# Side-chain replacements in a minibinder against a DUF488 protein

A tryptophan on a helix is the most distinctive residue of this site on the DUF488 domain-containing protein from Nitrososphaeria. Other aromatic residues lie nearby, among charged helical side chains and a stretch of loop. The binder is a 93-residue miniprotein. All structures here are computed, and every statement about binding rests on calculation rather than experiment.

Target sequence: MTIYTDSLTNLSRYKSDYYRIAVSATLPFELQHKMDAWFYDLSPSKSLTDKFERDELDINEYTDLYQKEMSATPAISNIKWIKDYSRRNDVVLLCYEPENMNKCHRHILKQLIENS

Starting binder sequence: DETRKPMVVRNKDGFDMIAQLIETEEGYTTYFFSAYYENEDGDRFDLSFGKAYDENDDDDGFGFNPENVLRLFARHMGRDYDPDDFDVYEIDD

Predicted complex (target, then binder):
Amino acid sequence: MTIYTDSLTNLSRYKSDYYRIAVSATLPFELQHKMDAWFYDLSPSKSLTDKFERDELDINEYTDLYQKEMSATPAISNIKWIKDYSRRNDVVLLCYEPENMNKCHRHILKQLIENS
Amino acid sequence: DETRKPMVVRNKDGFDMIAQLIETEEGYTTYFFSAYYENEDGDRFDLSFGKAYDENDDDDGFGFNPENVLRLFARHMGRDYDPDDFDVYEIDD
Repeated sequence: MTIYTDSLTNLSRYKSDYYRIAVSATLPFELQHKMDAWFYDLSPSKSLTDKFERDELDINEYTDLYQKEMSATPAISNIKWIKDYSRRNDVVLLCYEPENMNKCHRHILKQLIENS
Repeated sequence: DETRKPMVVRNKDGFDMIAQLIETEEGYTTYFFSAYYENEDGDRFDLSFGKAYDENDDDDGFGFNPENVLRLFARHMGRDYDPDDFDVYEIDD
């Protein structure tokens, strides 16, 4: 099966035949209710996000630091689980950034899961 | 501290999922789930995630009750739902 990435604004594209995972640091309650799981430990830390938004990091530095954050428990265990689950199920990783945003952590996370 | 009663679901093979209340706001309650189990290949997993339930809805899939927590746990383990495979109980704080 396949791991997809999308924006939370496109949640209506995914019905119950997808396992819908929010990977944002925050999530409104009405969206938490619509998710199959909210894996907030897979979002980048506030410190990392703030540095990137302030242009204190380029994309390569951000990617390296995000990957280091995802190598720790509980994130690494959640990644291992998503990999195993995706063998038999379609999964979508959802965060706030628009679908055309190339620099969103959901794309780095997809690659981490696929290579785990 | 506020009284919270974690719900524990134990598979008869000795795997657990624990649900703890994180936060309640108008109409919704969010729980943190922590689970430890092995899949059919013997791989072990530690899993942690949040999920919100509608406080005003106690039917299948939307309410926080033992049956819905058990269904969630079975889904995460990749098993068919069978309540006879699980024991459910509360832990007092």

At the start, the binder's Y37, F45, L47 and H76 surround that tryptophan, the target's W81. The binder's fourth strand runs along the target's A37, W38 and F39 toward Q32 and H33. A script chooses the replacements, all in the binder, and each mutant is built from and compared with the best design so far.

## 1. L72S

L72, in the binder's helix, has no lasting contact with the target. With serine there, the design is less likely to bind, by the model, and has no reliable docked structure. No lost contact explains this, though the leucine may help support the binder's fold.

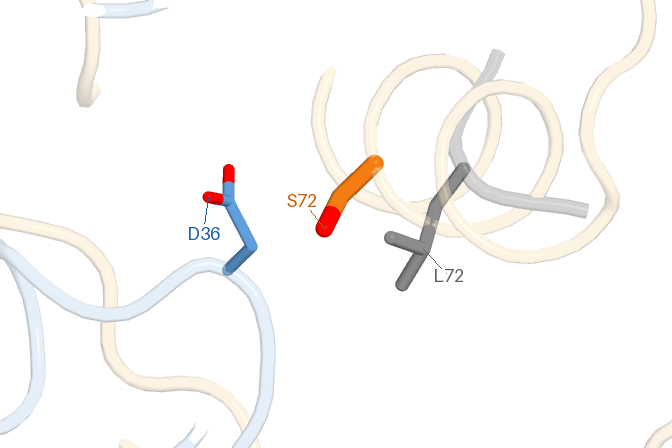
L72S near target D36, with the old side chain in gray, the new one in orange and target residues in blue. In every panel, a dashed line is a polar contact in that particular model; the text goes by what most predictions agree on, which may be fewer bonds.

## 2. Y37S, D46Q and K51Q

Binder Y37 packs against and hydrogen-bonds to target W81, D46 grazes target S77 and N78, and K51 hydrogen-bonds to the backbone of target M35. The model rates the mutant less likely to bind and cannot place it confidently. Losing the tyrosine ring beside W81 is a plausible cause, but the replacements are not tested separately.

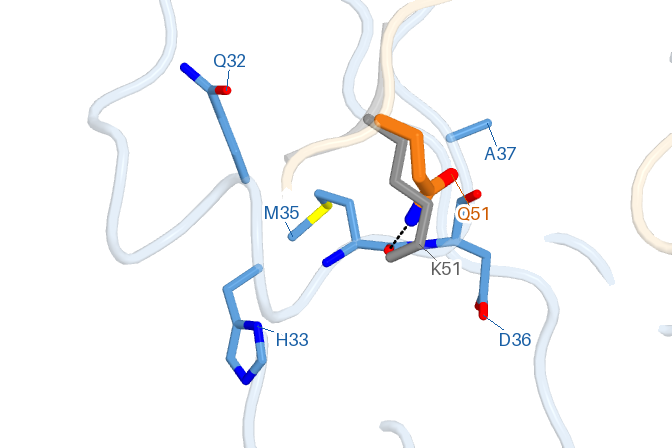
K51Q with target Q32, H33, M35, D36 and A37.

## 3. Y28E, A52P and R75Q

Binder Y28 rests on target F29, E30 and H33, and A52 on Q32 and H33. Binder R75 lies against target Y19 and forms a salt bridge with D36. This combination is predicted to be less likely to bind, and its placement is uncertain. Any replacement could contribute: glutamate brings negative charge toward target E30, proline suits strands poorly, and glutamine cannot form a salt bridge.

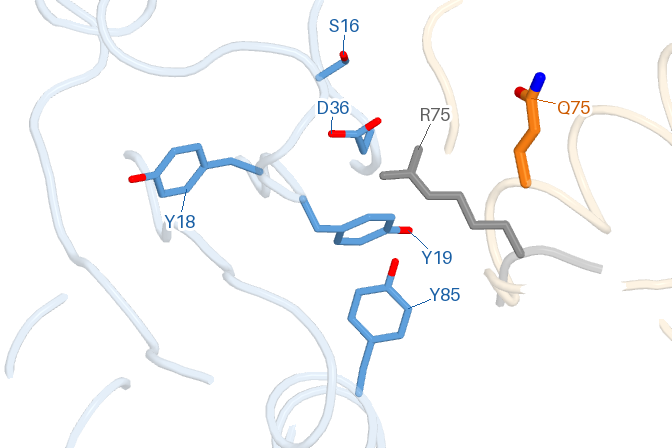
R75Q, laid onto the earlier design's pose, with target S16, Y18, Y19, D36 and Y85.

## 4. D54F

D54, on the binder's fourth strand, only brushes target H33. Phenylalanine leaves the design less likely to bind, by the model. No dependable complex emerges, so the contacts offer no explanation.

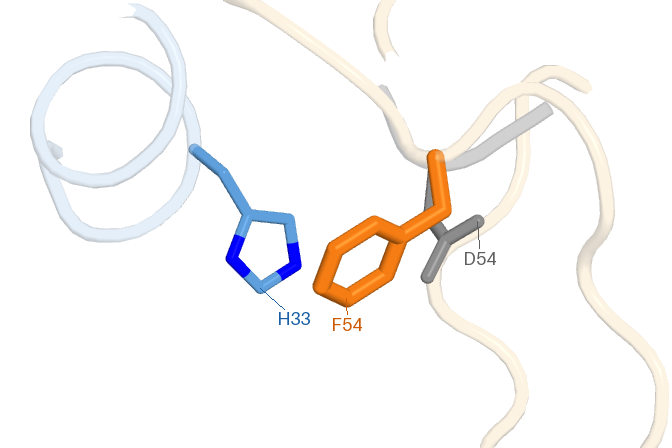
D54F beside target H33.

## 5. A52Q

The methyl group of binder A52 sits against target Q32 and H33. The glutamine mutant is computed to be less likely to bind and finds no convincing position on the target. A long, flexible side chain may fit poorly where the strand approaches this helix.

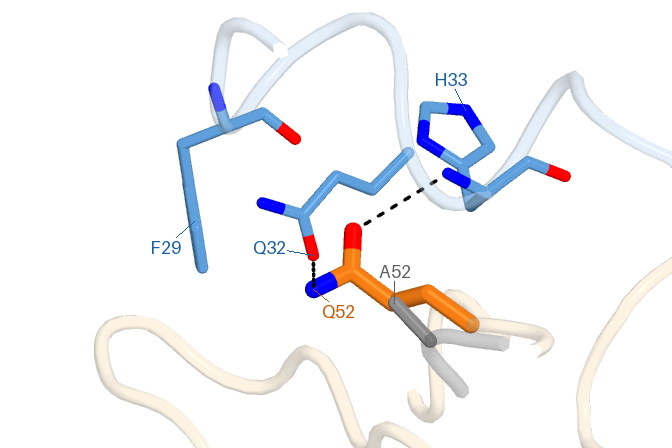
A52Q with target F29, Q32 and H33.

## 6. A52T

The same alanine, against target Q32 and H33, now becomes threonine. By the model, this mutant is more likely to bind, and it becomes the best design so far.

T52 keeps the packing and adds a hydrogen bond to Q32, while binder D54 settles against H33. Threonine probably succeeds where glutamine does not because it offers a polar group on a short, branched side chain that favors strands.

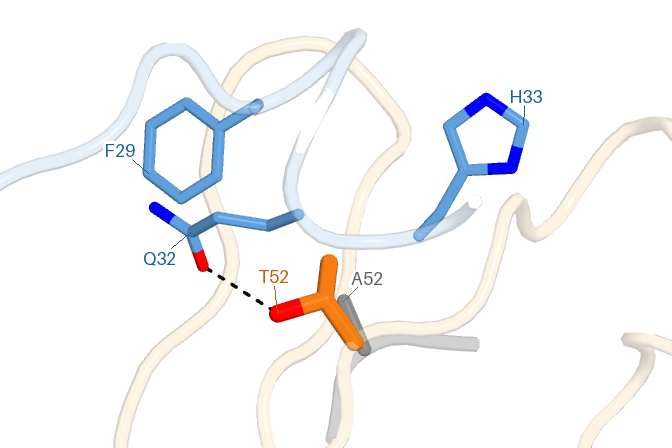
A52T with target F29, Q32 and H33.

## 7. R79E

R79 lies in a binder loop and makes no persistent target contact. Reversing its charge makes the design less likely to bind in the model. E79 also stays clear of the target, and binder Y28 loses its packing on target E30. The contacts do not show how the two are connected.

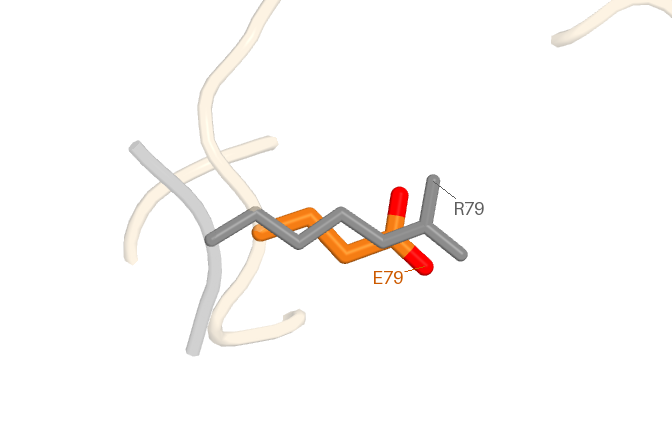
R79E, with no target residue close enough to draw.

## 8. N39H and F62H

Binder N39 hydrogen-bonds to target D84, and F62, in a loop, lightly touches target H33. With histidine at both positions, the design is far less likely to bind, by the model, and has no trustworthy placement. Histidine may fail to reproduce the bond to D84, or the loop may need its hydrophobic ring.

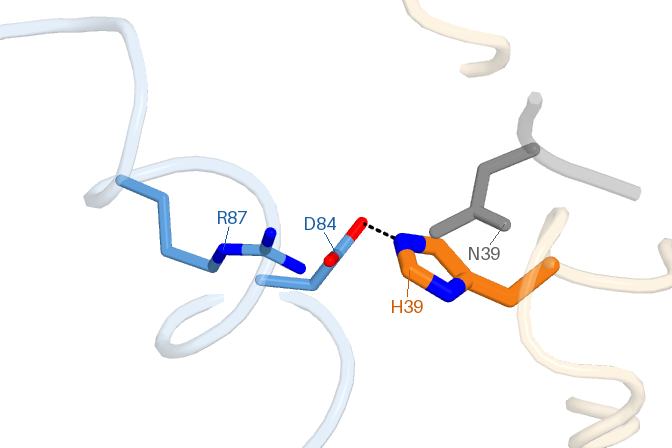
N39H near target D84 and R87.

## 9. L72S

This replacement is now made in the design carrying T52, where binder L72 just reaches target D36. The model again finds the mutant less likely to bind and gives no reliable complex. So marginal a contact hardly accounts for the result.

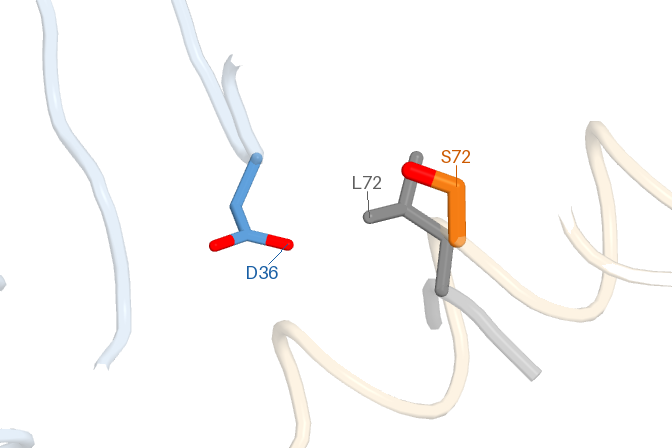
L72S near target D36.

## 10. G50Y and H76F

Binder G50 pairs with target W38 through backbone hydrogen bonding. H76, in the binder's helix, hydrogen-bonds to target Y19 and packs against Y19 and W81. The mutant is predicted to be more likely to bind, and both replacements are carried forward.

Y50 retains the backbone pairing and lays its ring against target W38 and Y40. F76 gives up the hydrogen bond but packs against target Y19, W81 and Y85. The added aromatic packing appears to outweigh losses around target F29, E30 and H33, although neither replacement can be credited alone.

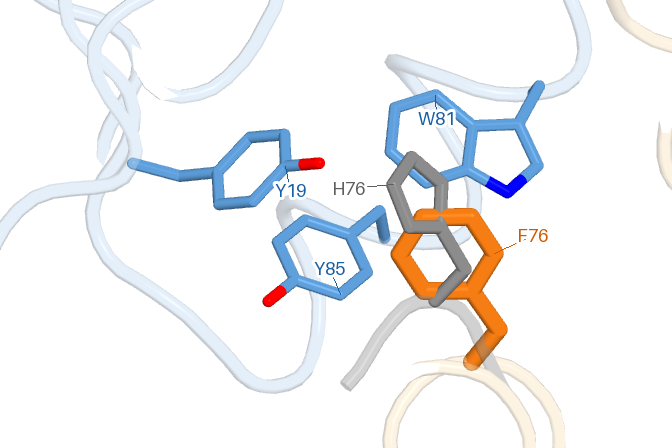
H76F among target Y19, W81 and Y85.

## 11. R79E

Binder R79, still without a stable target contact, is changed to glutamate in the updated design. This time the mutant is far less likely to bind, by the model. E79 remains away from the target. Binder R75 gains packing on target Y19, but binder N39 loses its hydrogen bond to D84, which suggests an indirect effect.

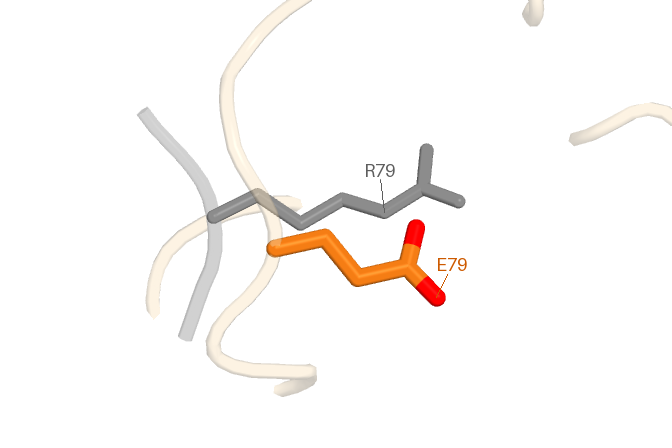
R79E, with no target residue within drawing range.

## 12. D43E, L47A and L72S

Binder D43 has no steady partner, L47 packs against target F39 and W81, and L72 skims target Y19. Together, the replacements make the design more likely to bind in the model, and all are kept.

A47 still contacts F39 and W81, S72 has no lasting contact, and E43 lies near the like charge of target D84. Elsewhere, binder D46 and K51 gain hydrogen bonds to target S77 and the H33 backbone, and binder E23 returns to F29. Binder Y37 and R44 lose hydrogen bonds, and F76 leaves Y19.

The smaller alanine may let the strand settle differently, but the cause is not isolated. L72S, unfavorable alone in earlier designs, may simply be tolerated here.

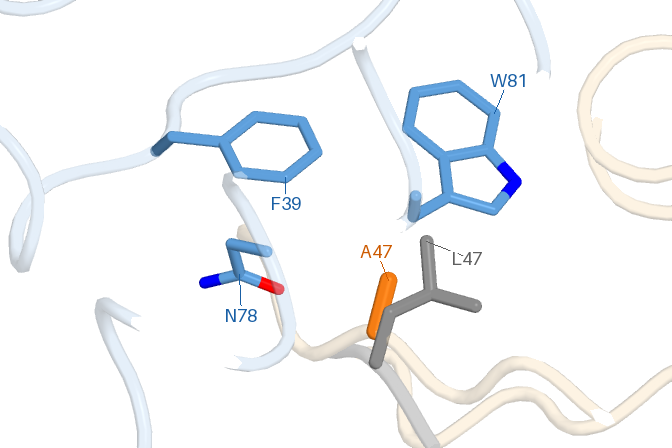
L47A with target F39, N78 and W81.

## 13. E40D and S48N

The binder's loop residue E40 grazes target R88, and S48 makes a backbone hydrogen bond with target N78. The mutant is about as likely to bind as before, by the model, and is not kept. D40 has no steady contact, while N48 preserves the bond to N78. That fits an interaction that depends little on the side chain.

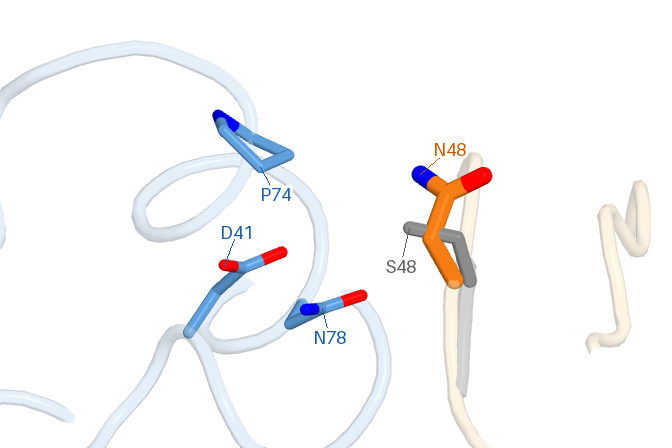
S48N with target D41, P74 and N78.

## 14. F45H

Binder F45 lies across target K80, W81 and D84. The model judges the histidine mutant more likely to bind, making it the best design so far.

H45 packs only against K80, while binder Y37 gains packing on D84 and a hydrogen bond to the W81 backbone. Binder E43 no longer sits near D84, though D46 loses its bond to target S77 and R75 its packing on D36. A smaller, more polar ring probably suits these charged neighbors and leaves room for Y37.

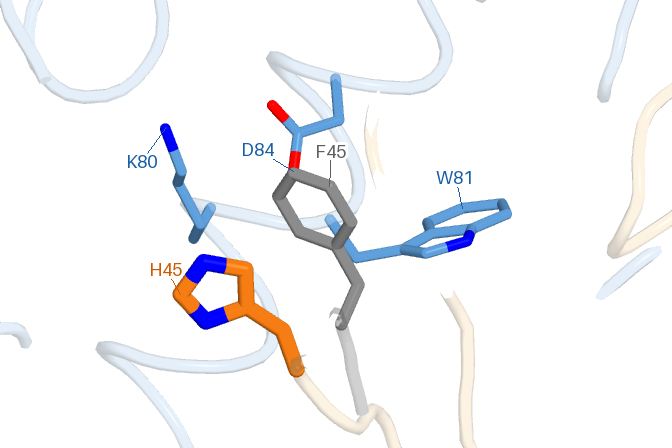
F45H with target K80, W81 and D84.

## 15. F49L, Y50E and F62I

Binder F49 covers target A37 and F39. Y50 pairs with the backbone of target W38 and packs against W38 and Y40, while F62 has no regular contact. The mutant is computed to be far less likely to bind.

L49 keeps the same partners, and I62 brushes target H33. E50 packs against and hydrogen-bonds to target Y40 but loses both the packing and the backbone pairing with W38. Binder S48 also loses its bond to N78. A loosened strand is the likeliest explanation, though Y50E is not tested alone.

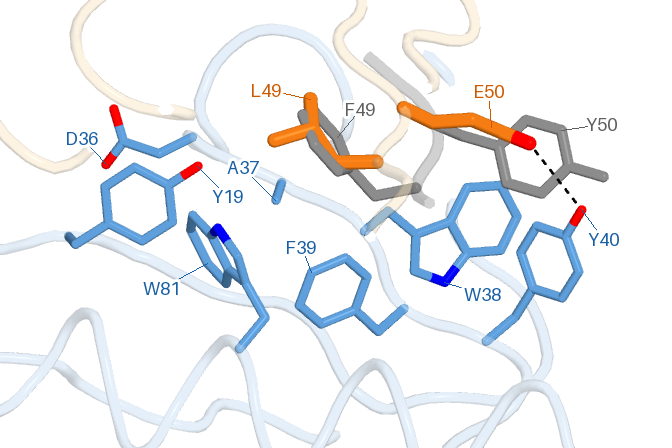
F49L and Y50E with target residues including A37, W38, F39 and Y40.

## 16. R75L

Binder R75 forms a salt bridge with target D36, packs against Y19 and makes hydrogen bonds involving the backbone with S16, Y18 and Y85. It also lies near the positive charge of target R20. With leucine, the design is neither more nor less likely to bind, by the model, so arginine stays.

L75 packs against Y19 and D36 and keeps the backbone bond to Y85. This packing, along with relief from repulsion by R20, may offset the lost polar contacts.

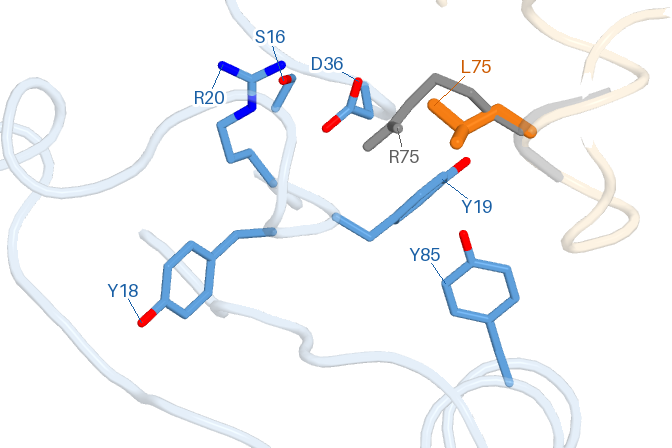
R75L with target S16, Y18, Y19, R20, D36 and Y85.

## 17. A47E and F76H

Binder A47 and F76 both rest against target W81. Replacing them yields a design predicted to be far less likely to bind.

E47 packs against target S77 and W81, and H76 packs against and hydrogen-bonds to W81. However, binder Y37 loses its packing on W81 and its hydrogen bonds to the W81 backbone and D84. Since histidine is present in the starting design, burying the glutamate's charge is the stronger suspect, but the effects cannot be separated.

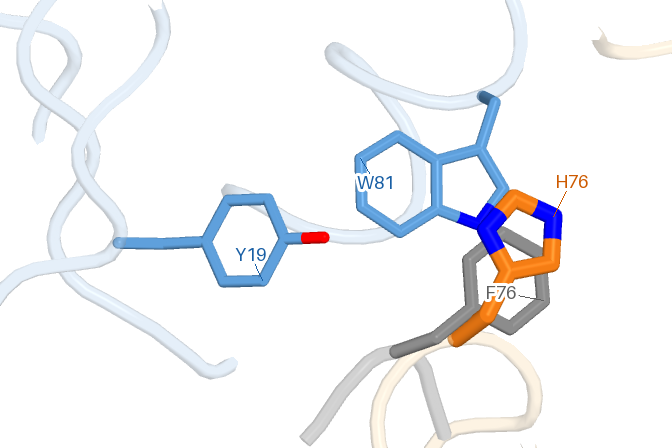
F76H with target Y19 and W81.

## 18. R75P

Binder R75, with its salt bridge to target D36 and contacts with S16, Y18, Y19 and Y85, becomes proline. By the model, this mutant is less likely to bind.

P75 packs against target Y19, W81 and Y85 but makes none of the arginine's polar contacts. Leucine shows that the salt bridge is dispensable, so the cost more likely comes from proline distorting the helix and losing the backbone bond to Y85.

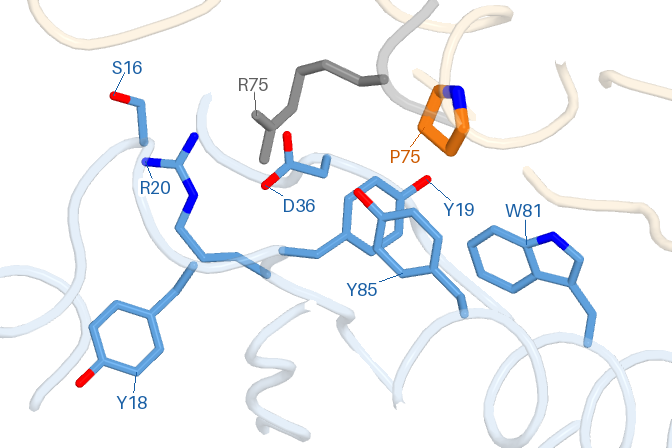
R75P with target residues including Y19, D36, W81 and Y85.

## 19. D54F, R79E and P83I

Binder D54 now packs against target H33, while the loop residues R79 and P83 have no sustained target contact. The model finds this mutant more likely to bind, and all the replacements are kept.

F54 packs against H33, and E79 and I83 stay off the target. Binder Y28 regains its packing on target E30, and K51 packs against M35. D54F and R79E were each unfavorable alone in earlier designs, so their effects may depend on the surrounding sequence, or P83I may compensate. The contacts do not settle this.

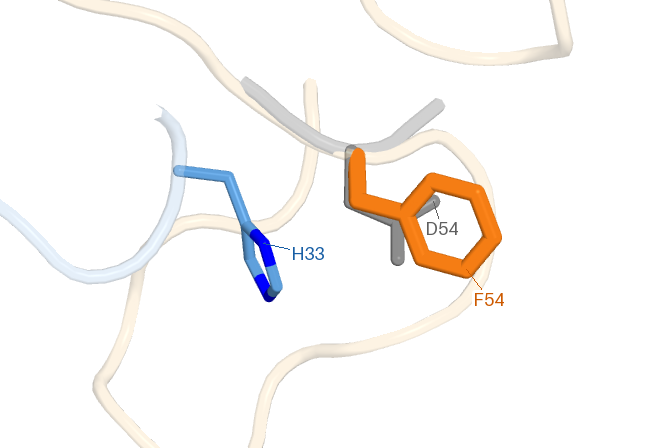
D54F beside target H33.

## The final design and what the target favors

Mutant 19 is the best design overall. It carries D43E, F45H, L47A, G50Y, A52T, D54F, L72S, H76F, R79E and P83I. By the model, it is far more likely to bind than the starting design, and its interface is predicted with confidence.

Final binder sequence: DETRKPMVVRNKDGFDMIAQLIETEEGYTTYFFSAYYENEDGERHDASFYKTYFENDDDDGFGFNPENVLRSFARFMGEDYDIDDFDVYEIDD

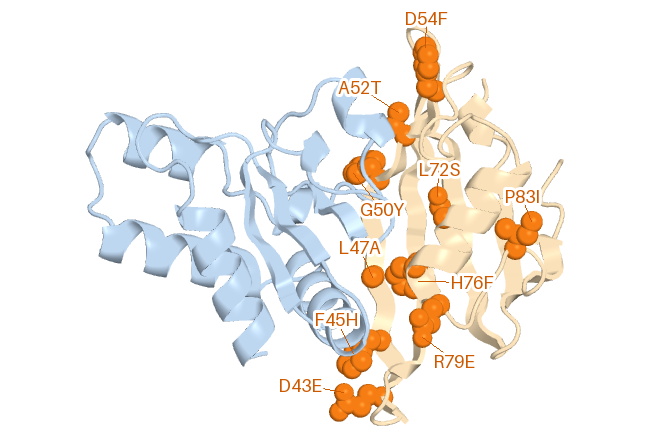
The final complex, with the target in pale blue, the binder in pale orange and side chains that differ from the start as orange spheres.

Around target W81, the predictions favor tyrosine at binder position 37, a small nonpolar residue at 47 and phenylalanine at 76. On the charged surface nearby, they favor histidine over phenylalanine at 45, against target K80. The final binder also hydrogen-bonds to D84 through Y37 and N39, and its E40, D41 and E43 form salt bridges with target R88, R87 and K80, respectively.

Along the fourth strand, the favored designs keep backbone bonds from positions 48 and 50 to target N78 and W38. They have hydrophobic packing at 49 and an aromatic ring at 50, over target W38 and Y40. Position 52 prefers threonine against target Q32 and H33, while position 75 accepts arginine or leucine against Y19. Only the replacements at 45 and 52 improve the prediction on their own, and the others are supported as combinations.

The predictions argue against glutamine at 52 and proline at 75. They also disfavor combinations that put glutamate at 47 or 50, pull Y37 away from W81, or break the strand's pairing with W38.